Nanobody side chains against a DUF1292 domain-containing protein

The surface covered by this nanobody was a largely acidic patch of strands beside a stretch of helix, with hydrophobic side chains lying among the charged ones. It belonged to a DUF1292 domain-containing protein from Paenibacillaceae. All structures and binding outcomes described here were computed, and none came from an experiment.

Target sequence: MTFQYPQSAPKPASVLHEHFGREIELLTDDGVEQSYHIKQEFVWGDITYVALQSEAMKAEDEVEFMRVISEQDEIELESIVDEDEWEAVSEAYDDLQFVNDERP

Starting nanobody: QVQLVESGGALVQPGGSLRLSCAASGRTFGVYQMRWYRQAPGKEREWVAYILLSTGETLYEDSVKGRFTISRDDARNTVYLQMNSLKPEDTAVYYCAAFESSGYRIRRYWGQGTQVTVSS

Backbone model:
Amino acid sequence: MTFQYPQSAPKPASVLHEHFGREIELLTDDGVEQSYHIKQEFVWGDITYVALQSEAMKAEDEVEFMRVISEQDEIELESIVDEDEWEAVSEAYDDLQFVNDERP
Amino acid sequence: QVQLVESGGALVQPGGSLRLSCAASGRTFGVYQMRWYRQAPGKEREWVAYILLSTGETLYEDSVKGRFTISRDDARNTVYLQMNSLKPEDTAVYYCAAFESSGYRIRRYWGQGTQVTVSS
């Protein structure tokens, strides 16, 4: 199954910030605990995404995108392995950074 | 599985002080953050302060800055909330929460709450 590009615009969200804070720790595949700052949470095509940034990524102005599965007291982050999905999510993230750039 | 037990809630006069404790037990290895929340009658539960356990970094909600201090016991999985210059608006049930990371999963655990009442 290939990624299907949503027809709606991405919408900022703040549930993770409000309930879990802006800093999270994850255990990477290498067994290392890594801290991330939540740069942006958004909903797009009924999927919640998050842009995460470690201190090392901040130096390069890079972010990592993941899908968020959330319940009231638990979240799970999933890697975005589909390249087309990752690129689309990256574009959606960029669009959200310029939401007030319009000059009516 | 993480169990949290708050204690120290009491009735105090305005301007008074109170120290809350939150003891964490069970499998606490993955706990990276602990927070205090409060919930006044008829209001939503709101965060008050948190501490990142790896760095000791703390952050406070604006209305409690300079009055409340979150801290941690070096030898135990216990956090404290020192509350000074208490006001009637600080009346609430105070809850401790712990955030556990396991792989790509983060789970929040709650304590039972402890009542703080600030009244003449």

Residues were numbered sequentially along each chain, without an antibody numbering scheme. In the starting model, the binder's third complementarity-determining loop (CDR3) formed backbone hydrogen bonds with target Leu27, Asp73, Ile75 and Leu77, while CDR1 and CDR2 met target Glu23 to Glu25. Each round made replacements in the parent sequence, meaning the best design up to that point, and only an improvement was carried forward. Replaced residues always belonged to the binder.

1. The first round changed arginine 35 to alanine in CDR1, and phenylalanine 99 to leucine and arginine 105 to proline in CDR3. Arg35 had grazed target Glu18 to Gly21, Phe99 had rested on target His19 and Phe20, and Arg105 had formed salt bridges with target Glu74 and Glu76. The sequence containing these replacements was predicted to bind far more loosely. No reliable pose emerged. Proline may have distorted the loop, but its effect was not isolated.

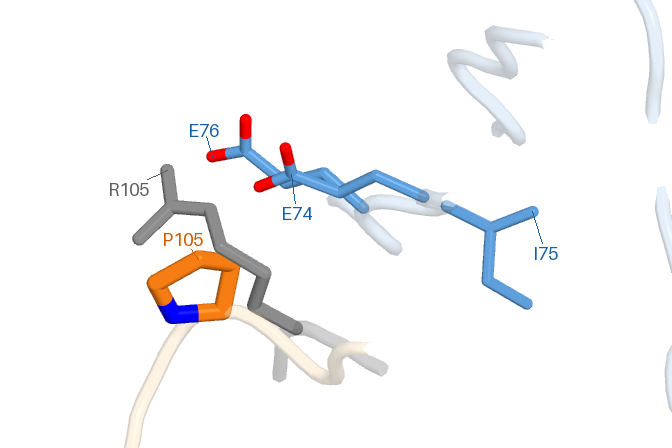
Arginine 105 to proline, laid onto the parent's pose near target Glu74, Ile75 and Glu76, with the old side chain gray, the new one orange and target residues blue. Here and below, any dashes link polar atoms that lie close in one sampled model; a bond that most other predictions lack is treated as absent in the text.

2. Phenylalanine 99 to tryptophan altered the CDR3 ring lying against target His19 and Phe20. Computed target engagement was greatly reduced relative to the parent sequence. The variant could not be placed with confidence, and the larger ring probably lacked room.

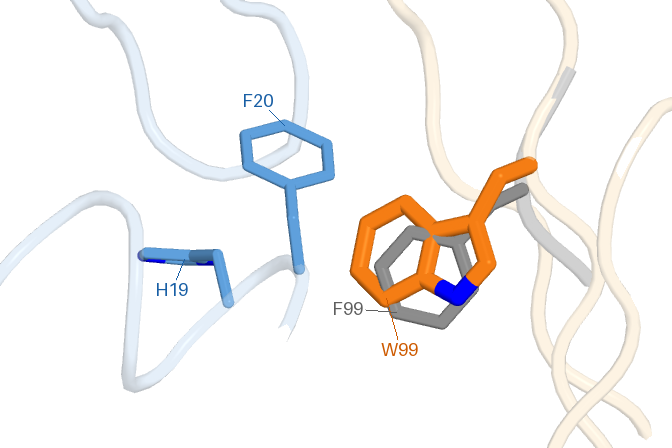
Phenylalanine 99 to tryptophan, with target His19 and Phe20.

3. Arginine 35 to glutamate reversed a CDR1 charge at the edge of target Glu18 to Gly21. In this variant, predicted recognition of the target was poorer. There was no dependable structure, although repulsion between a new carboxylate and an acidic surface was a plausible cause.

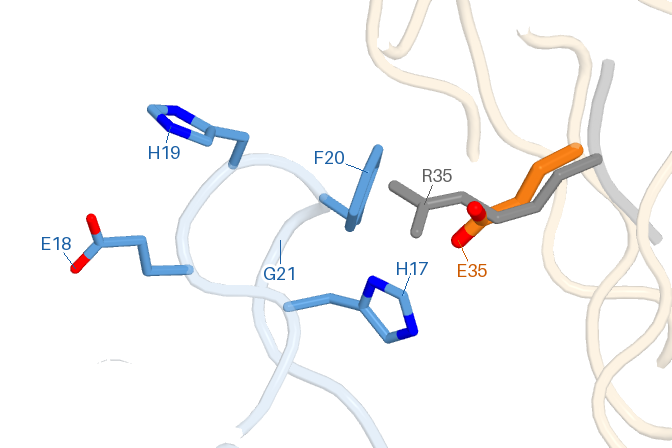
Arginine 35 to glutamate, with target His17 through Gly21.

4. This round combined tyrosine 32 to isoleucine in CDR1, serine 54 to phenylalanine in CDR2 and glycine 103 to valine in CDR3. On the target, Tyr32 had covered Ile24 and Glu25, Ser54 had hydrogen-bonded to Glu25, and Gly103 had paired with the Leu27 backbone. The resulting sequence was expected to bind more loosely. Its pose was uncertain, so the loss of a ring, the loss of a hydroxyl and crowding in the loop all remained possible reasons.

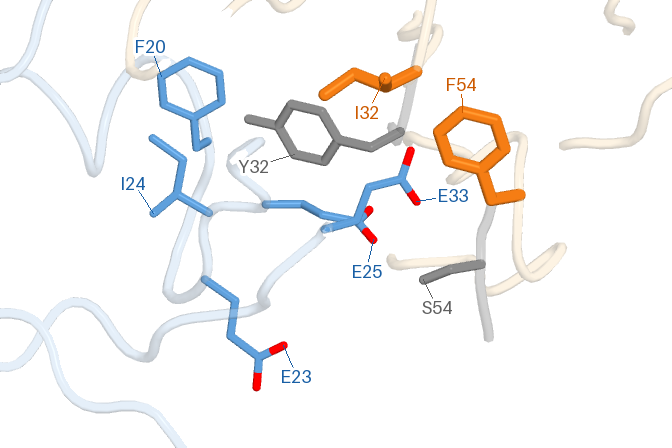
Tyrosine 32 to isoleucine and serine 54 to phenylalanine, with target Ile24, Glu25 and Glu33.

5. Tyrosine 32 to tryptophan came with serine 54 to arginine and arginine 105 to asparagine. Their target partners had been Ile24 and Glu25 for Tyr32, Glu25 for Ser54, and Glu74 and Glu76 for Arg105. Modelled engagement improved, and this variant became the parent sequence. Trp32 additionally reached target Phe20, Arg54 formed salt bridges with target Glu25 and Glu33, and Asn105 kept only glancing contact. Binder Arg35 also engaged target His19 and Phe20. Broader aromatic packing and new charge pairs may have outweighed the lost salt bridges, though no single replacement could be credited.

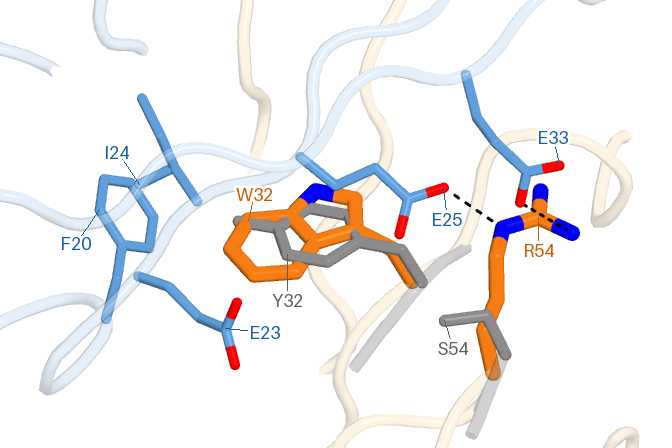
Tyrosine 32 to tryptophan and serine 54 to arginine, with target Phe20, Ile24, Glu25 and Glu33.

6. Methionine 34 to valine changed a CDR1 residue that had no lasting contact with the target. Predicted recognition was intact but no better, so the parent sequence stayed. Valine made no steady contact either, which probably explained the tolerance.

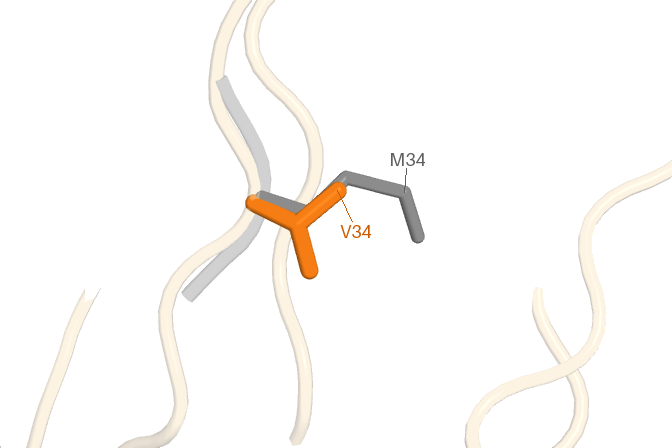
Methionine 34 to valine, with no target residue near enough to draw.

7. Arginine 54 to histidine replaced the CDR2 side chain bridging target Glu25 and Glu33. The sequence containing it was predicted to bind about as tightly, and arginine was retained. His54 only brushed the two glutamates, suggesting that those salt bridges added little, as often happens when water competes for charged groups.

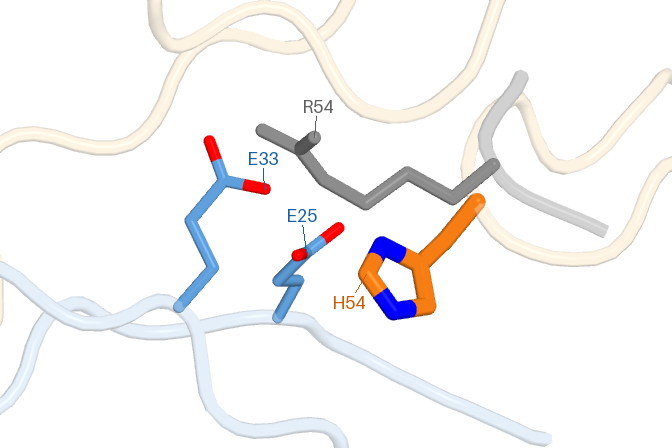
Arginine 54 to histidine, with target Glu25 and Glu33.

8. Tryptophan 32 to histidine was joined by phenylalanine 99 to leucine and, also in CDR3, arginine 108 to threonine. On the target, Trp32 had touched Phe20, Ile24 and Glu25, Phe99 had touched Phe20, and Arg108 had bonded to Gln72 and Asp73. Computed engagement fell sharply. The pose shifted: His32 moved to target Leu27, Leu99 stayed on Phe20, and Thr108 hydrogen-bonded to target His19 but lacked the Asp73 salt bridge. Shrinking three interface side chains together probably unseated the binder.

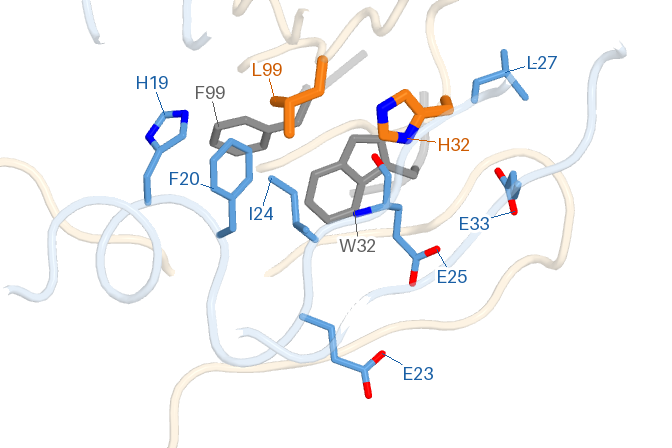
Tryptophan 32 to histidine and phenylalanine 99 to leucine, with target Phe20, Ile24, Glu25 and Leu27.

9. The replacements were tyrosine 50 to glutamine in CDR2, and serine 101 to asparagine and arginine 108 to asparagine in CDR3. Tyr50 had skimmed target Phe20 to Arg22, Ser101 had met target Leu26 and the Glu25 backbone, and Arg108 had held target Gln72 and Asp73. Predicted recognition was much poorer. Without a trustworthy pose, contacts could not explain the loss.

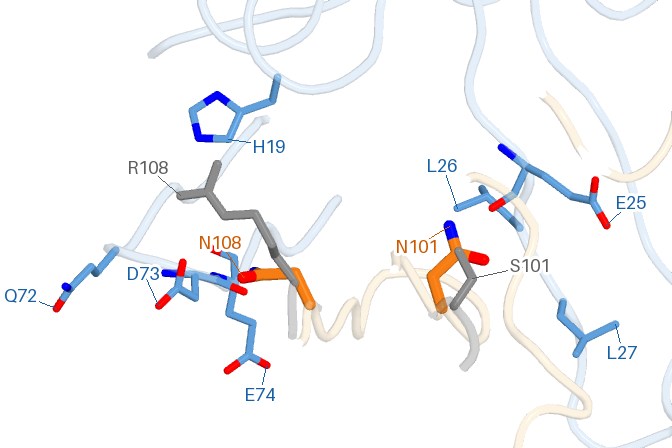
Arginine 108 to asparagine and serine 101 to asparagine, laid onto the parent's pose near target Glu25, Leu26, Gln72 and Asp73.

10. Tyrosine 50 to phenylalanine accompanied isoleucine 106 to phenylalanine and arginine 108 to serine. Ile106, in CDR3, had nestled among target Phe20, Ile24 and Leu26 while pairing with the Ile75 backbone. Tyr50 had been peripheral, and Arg108 had held target Gln72 and Asp73. This sequence was modelled as binding far more loosely. It adopted a different pose, with Phe106 paired to target Leu77, Ser108 to target Ile75, and Phe50 against target Glu33. The backbone pairing had thus slipped by two residues, perhaps through added bulk at 106 or the lost salt bridge at 108.

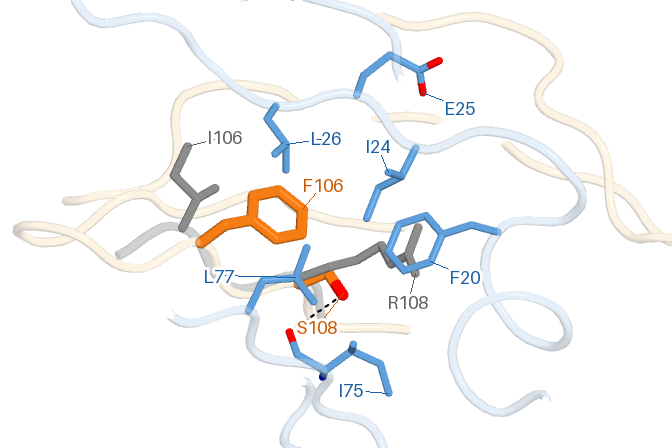
Isoleucine 106 to phenylalanine and arginine 108 to serine, with the old binder laid onto the new pose near target Phe20, Leu26, Ile75 and Leu77.

11. Phenylalanine 99 to alanine removed the CDR3 ring that had leaned on target Phe20. Predicted engagement improved, giving a new parent sequence. Ala99 still touched Phe20, while binder Arg108 settled against target His19 and Phe20, and binder Arg107 against target Glu74. A methyl group apparently left room for neighbors to approach, consistent with the result for tryptophan in round 2.

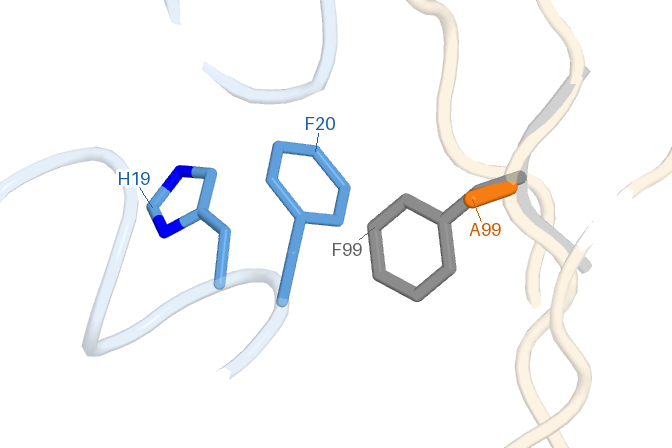
Phenylalanine 99 to alanine, with target His19 and Phe20.

12. Arginine 108 to lysine changed a residue that had contacted target His19 and Phe20 and formed a salt bridge with target Asp73. Computed recognition was better, and lysine was carried forward. Lys108 hydrogen-bonded to the His19 backbone and kept the packing and backbone bond with Asp73, though not the salt bridge. Binder Trp32 also gained target Glu23. The compact amine may have fitted beside the helix better than arginine's broad tip.

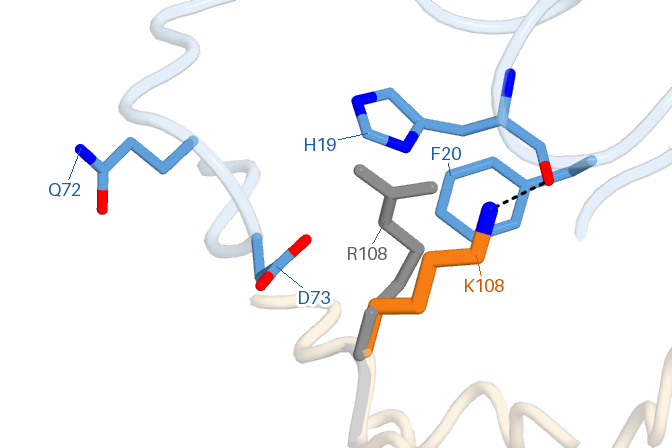
Arginine 108 to lysine, with target His19, Phe20, Gln72 and Asp73.

13. Asparagine 105 to methionine altered a CDR3 residue in faint contact with target Ile75 and Glu76. The sequence containing it was predicted to bind with essentially unchanged tightness and was not kept. Met105 lay against Glu76, but a nonpolar chain presumably gained little from a charged partner.

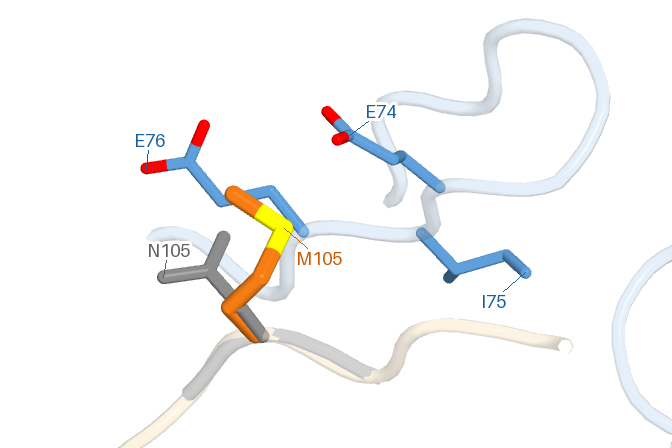
Asparagine 105 to methionine, with target Glu74, Ile75 and Glu76.

14. This round changed arginine 35 to asparagine, tyrosine 50 to serine and glycine 103 to isoleucine. On the target, Arg35 had engaged His19 and Phe20, Tyr50 had skirted Phe20 to Arg22, and Gly103 had bonded to the Leu27 backbone. Modelled engagement was reduced. Asn35 and Ser50 made no steady contact, and Ile103 pressed on Leu27. Binder Tyr104 took over the backbone bond but lost its packing on target Leu26 and Leu77. Either the shorter side chains or the rearranged loop could have been responsible.

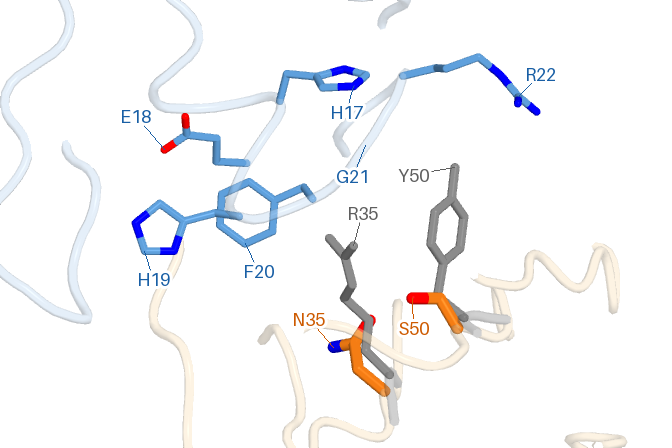
Arginine 35 to asparagine and tyrosine 50 to serine, with target His17 through Arg22.

15. Tryptophan 32 to histidine, now alone, replaced the CDR1 ring spanning target Phe20, Glu23, Ile24 and Glu25. Predicted recognition was far poorer. No convincing pose was found. The smaller, more polar ring probably could not cover the same surface, which may also have contributed in round 8.

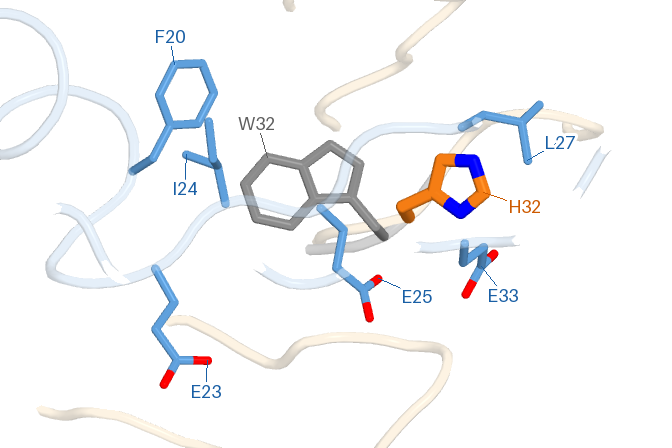
Tryptophan 32 to histidine, with target Phe20, Glu23, Ile24 and Glu25.

16. Lysine 108 to threonine shortened the side chain linking target His19 and Asp73. This sequence was expected to bind more loosely. Only the backbone bond to Asp73 survived, suggesting that lysine's reach, and perhaps its charge, mattered.

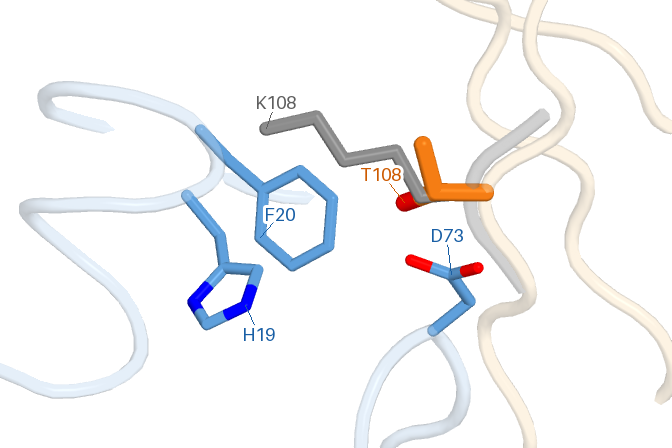
Lysine 108 to threonine, with target His19, Phe20 and Asp73.

17. Tryptophan 32 to isoleucine was combined with leucine 52 to lysine in CDR2 and lysine 108 to threonine. On the target, Trp32 had covered Phe20 and Glu23 to Glu25, Leu52 had touched Glu23, and Lys108 had linked His19 and Asp73. Computed engagement dropped steeply. Ile32 reached only Glu25, Thr108 kept only Asp73, and Lys52 hydrogen-bonded to the Phe20 and Glu23 backbones. The drop exceeded that from threonine alone, plausibly because the aromatic packing was also gone, although Lys52 may have contributed.

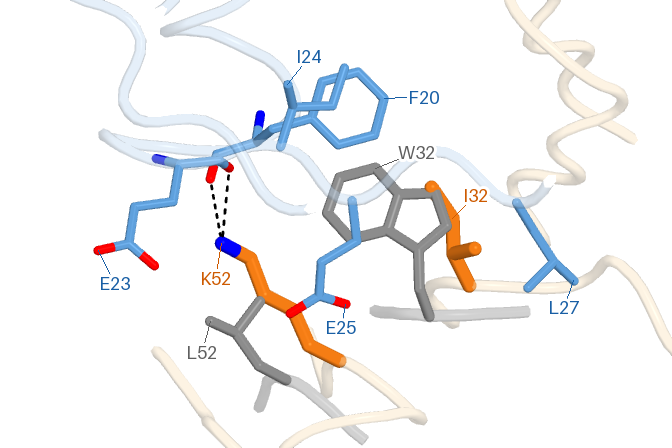
Tryptophan 32 to isoleucine and leucine 52 to lysine, with target Phe20, Glu23, Ile24 and Glu25.

18. Tyrosine 104 to leucine changed the CDR3 residue resting on target Leu26, Met66 and Leu77. Predicted recognition was preserved at about the same level, and the parent sequence stood. Leu104 lost Leu26 but kept Met66, Leu77 and the backbone bond to Leu77, so an aliphatic side chain seemed sufficient for this hydrophobic patch.

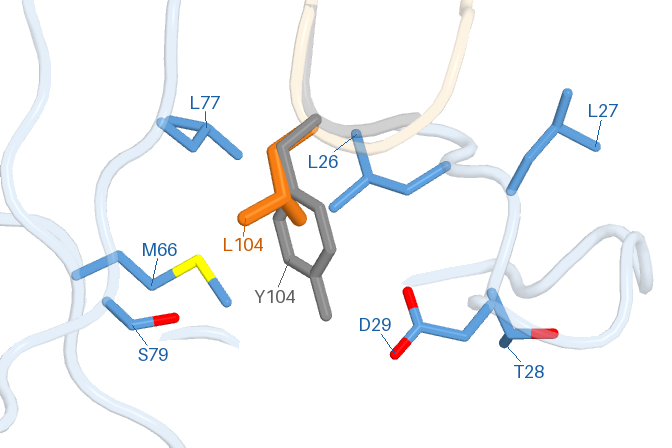
Tyrosine 104 to leucine, with target Leu26, Met66 and Leu77.

The best design overall came from round 12 and was predicted to bind far better than the start. It carried tyrosine 32 to tryptophan, serine 54 to arginine, phenylalanine 99 to alanine, arginine 105 to asparagine and arginine 108 to lysine, and its interface was modelled with confidence.

Final nanobody: QVQLVESGGALVQPGGSLRLSCAASGRTFGVWQMRWYRQAPGKEREWVAYILLRTGETLYEDSVKGRFTISRDDARNTVYLQMNSLKPEDTAVYYCAAAESSGYNIRKYWGQGTQVTVSS

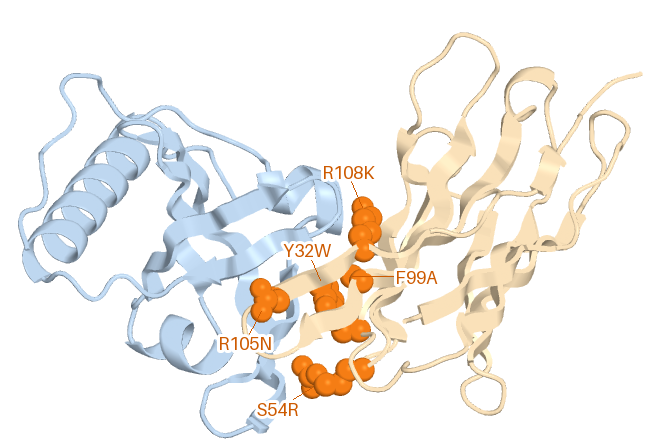
The final complex, with the target pale blue, the binder pale orange and side chains that differ from the start as orange spheres.

The predictions favored a binder that surrounded target Phe20 while pairing its CDR3 backbone with the target's strands and Asp73 through positions 103, 104, 106 and 108. The clearest preferences in the binder were a large aromatic ring at 32, a small side chain at 99 and a long, positive one at 108, with lysine ahead of arginine. Arginine was preferred to glutamate at 35, and either tyrosine or leucine served at 104. Binder Gly103, Ser101 and Ile106 appeared worth keeping, although they were changed only in combinations. Positions 34, 54 and 105 tolerated the single replacements tried, so salt bridges seemed a poor guide even on this acidic surface. The predictions disfavored extra bulk at 99, histidine at 32, a negative charge at 35 and a short side chain at 108.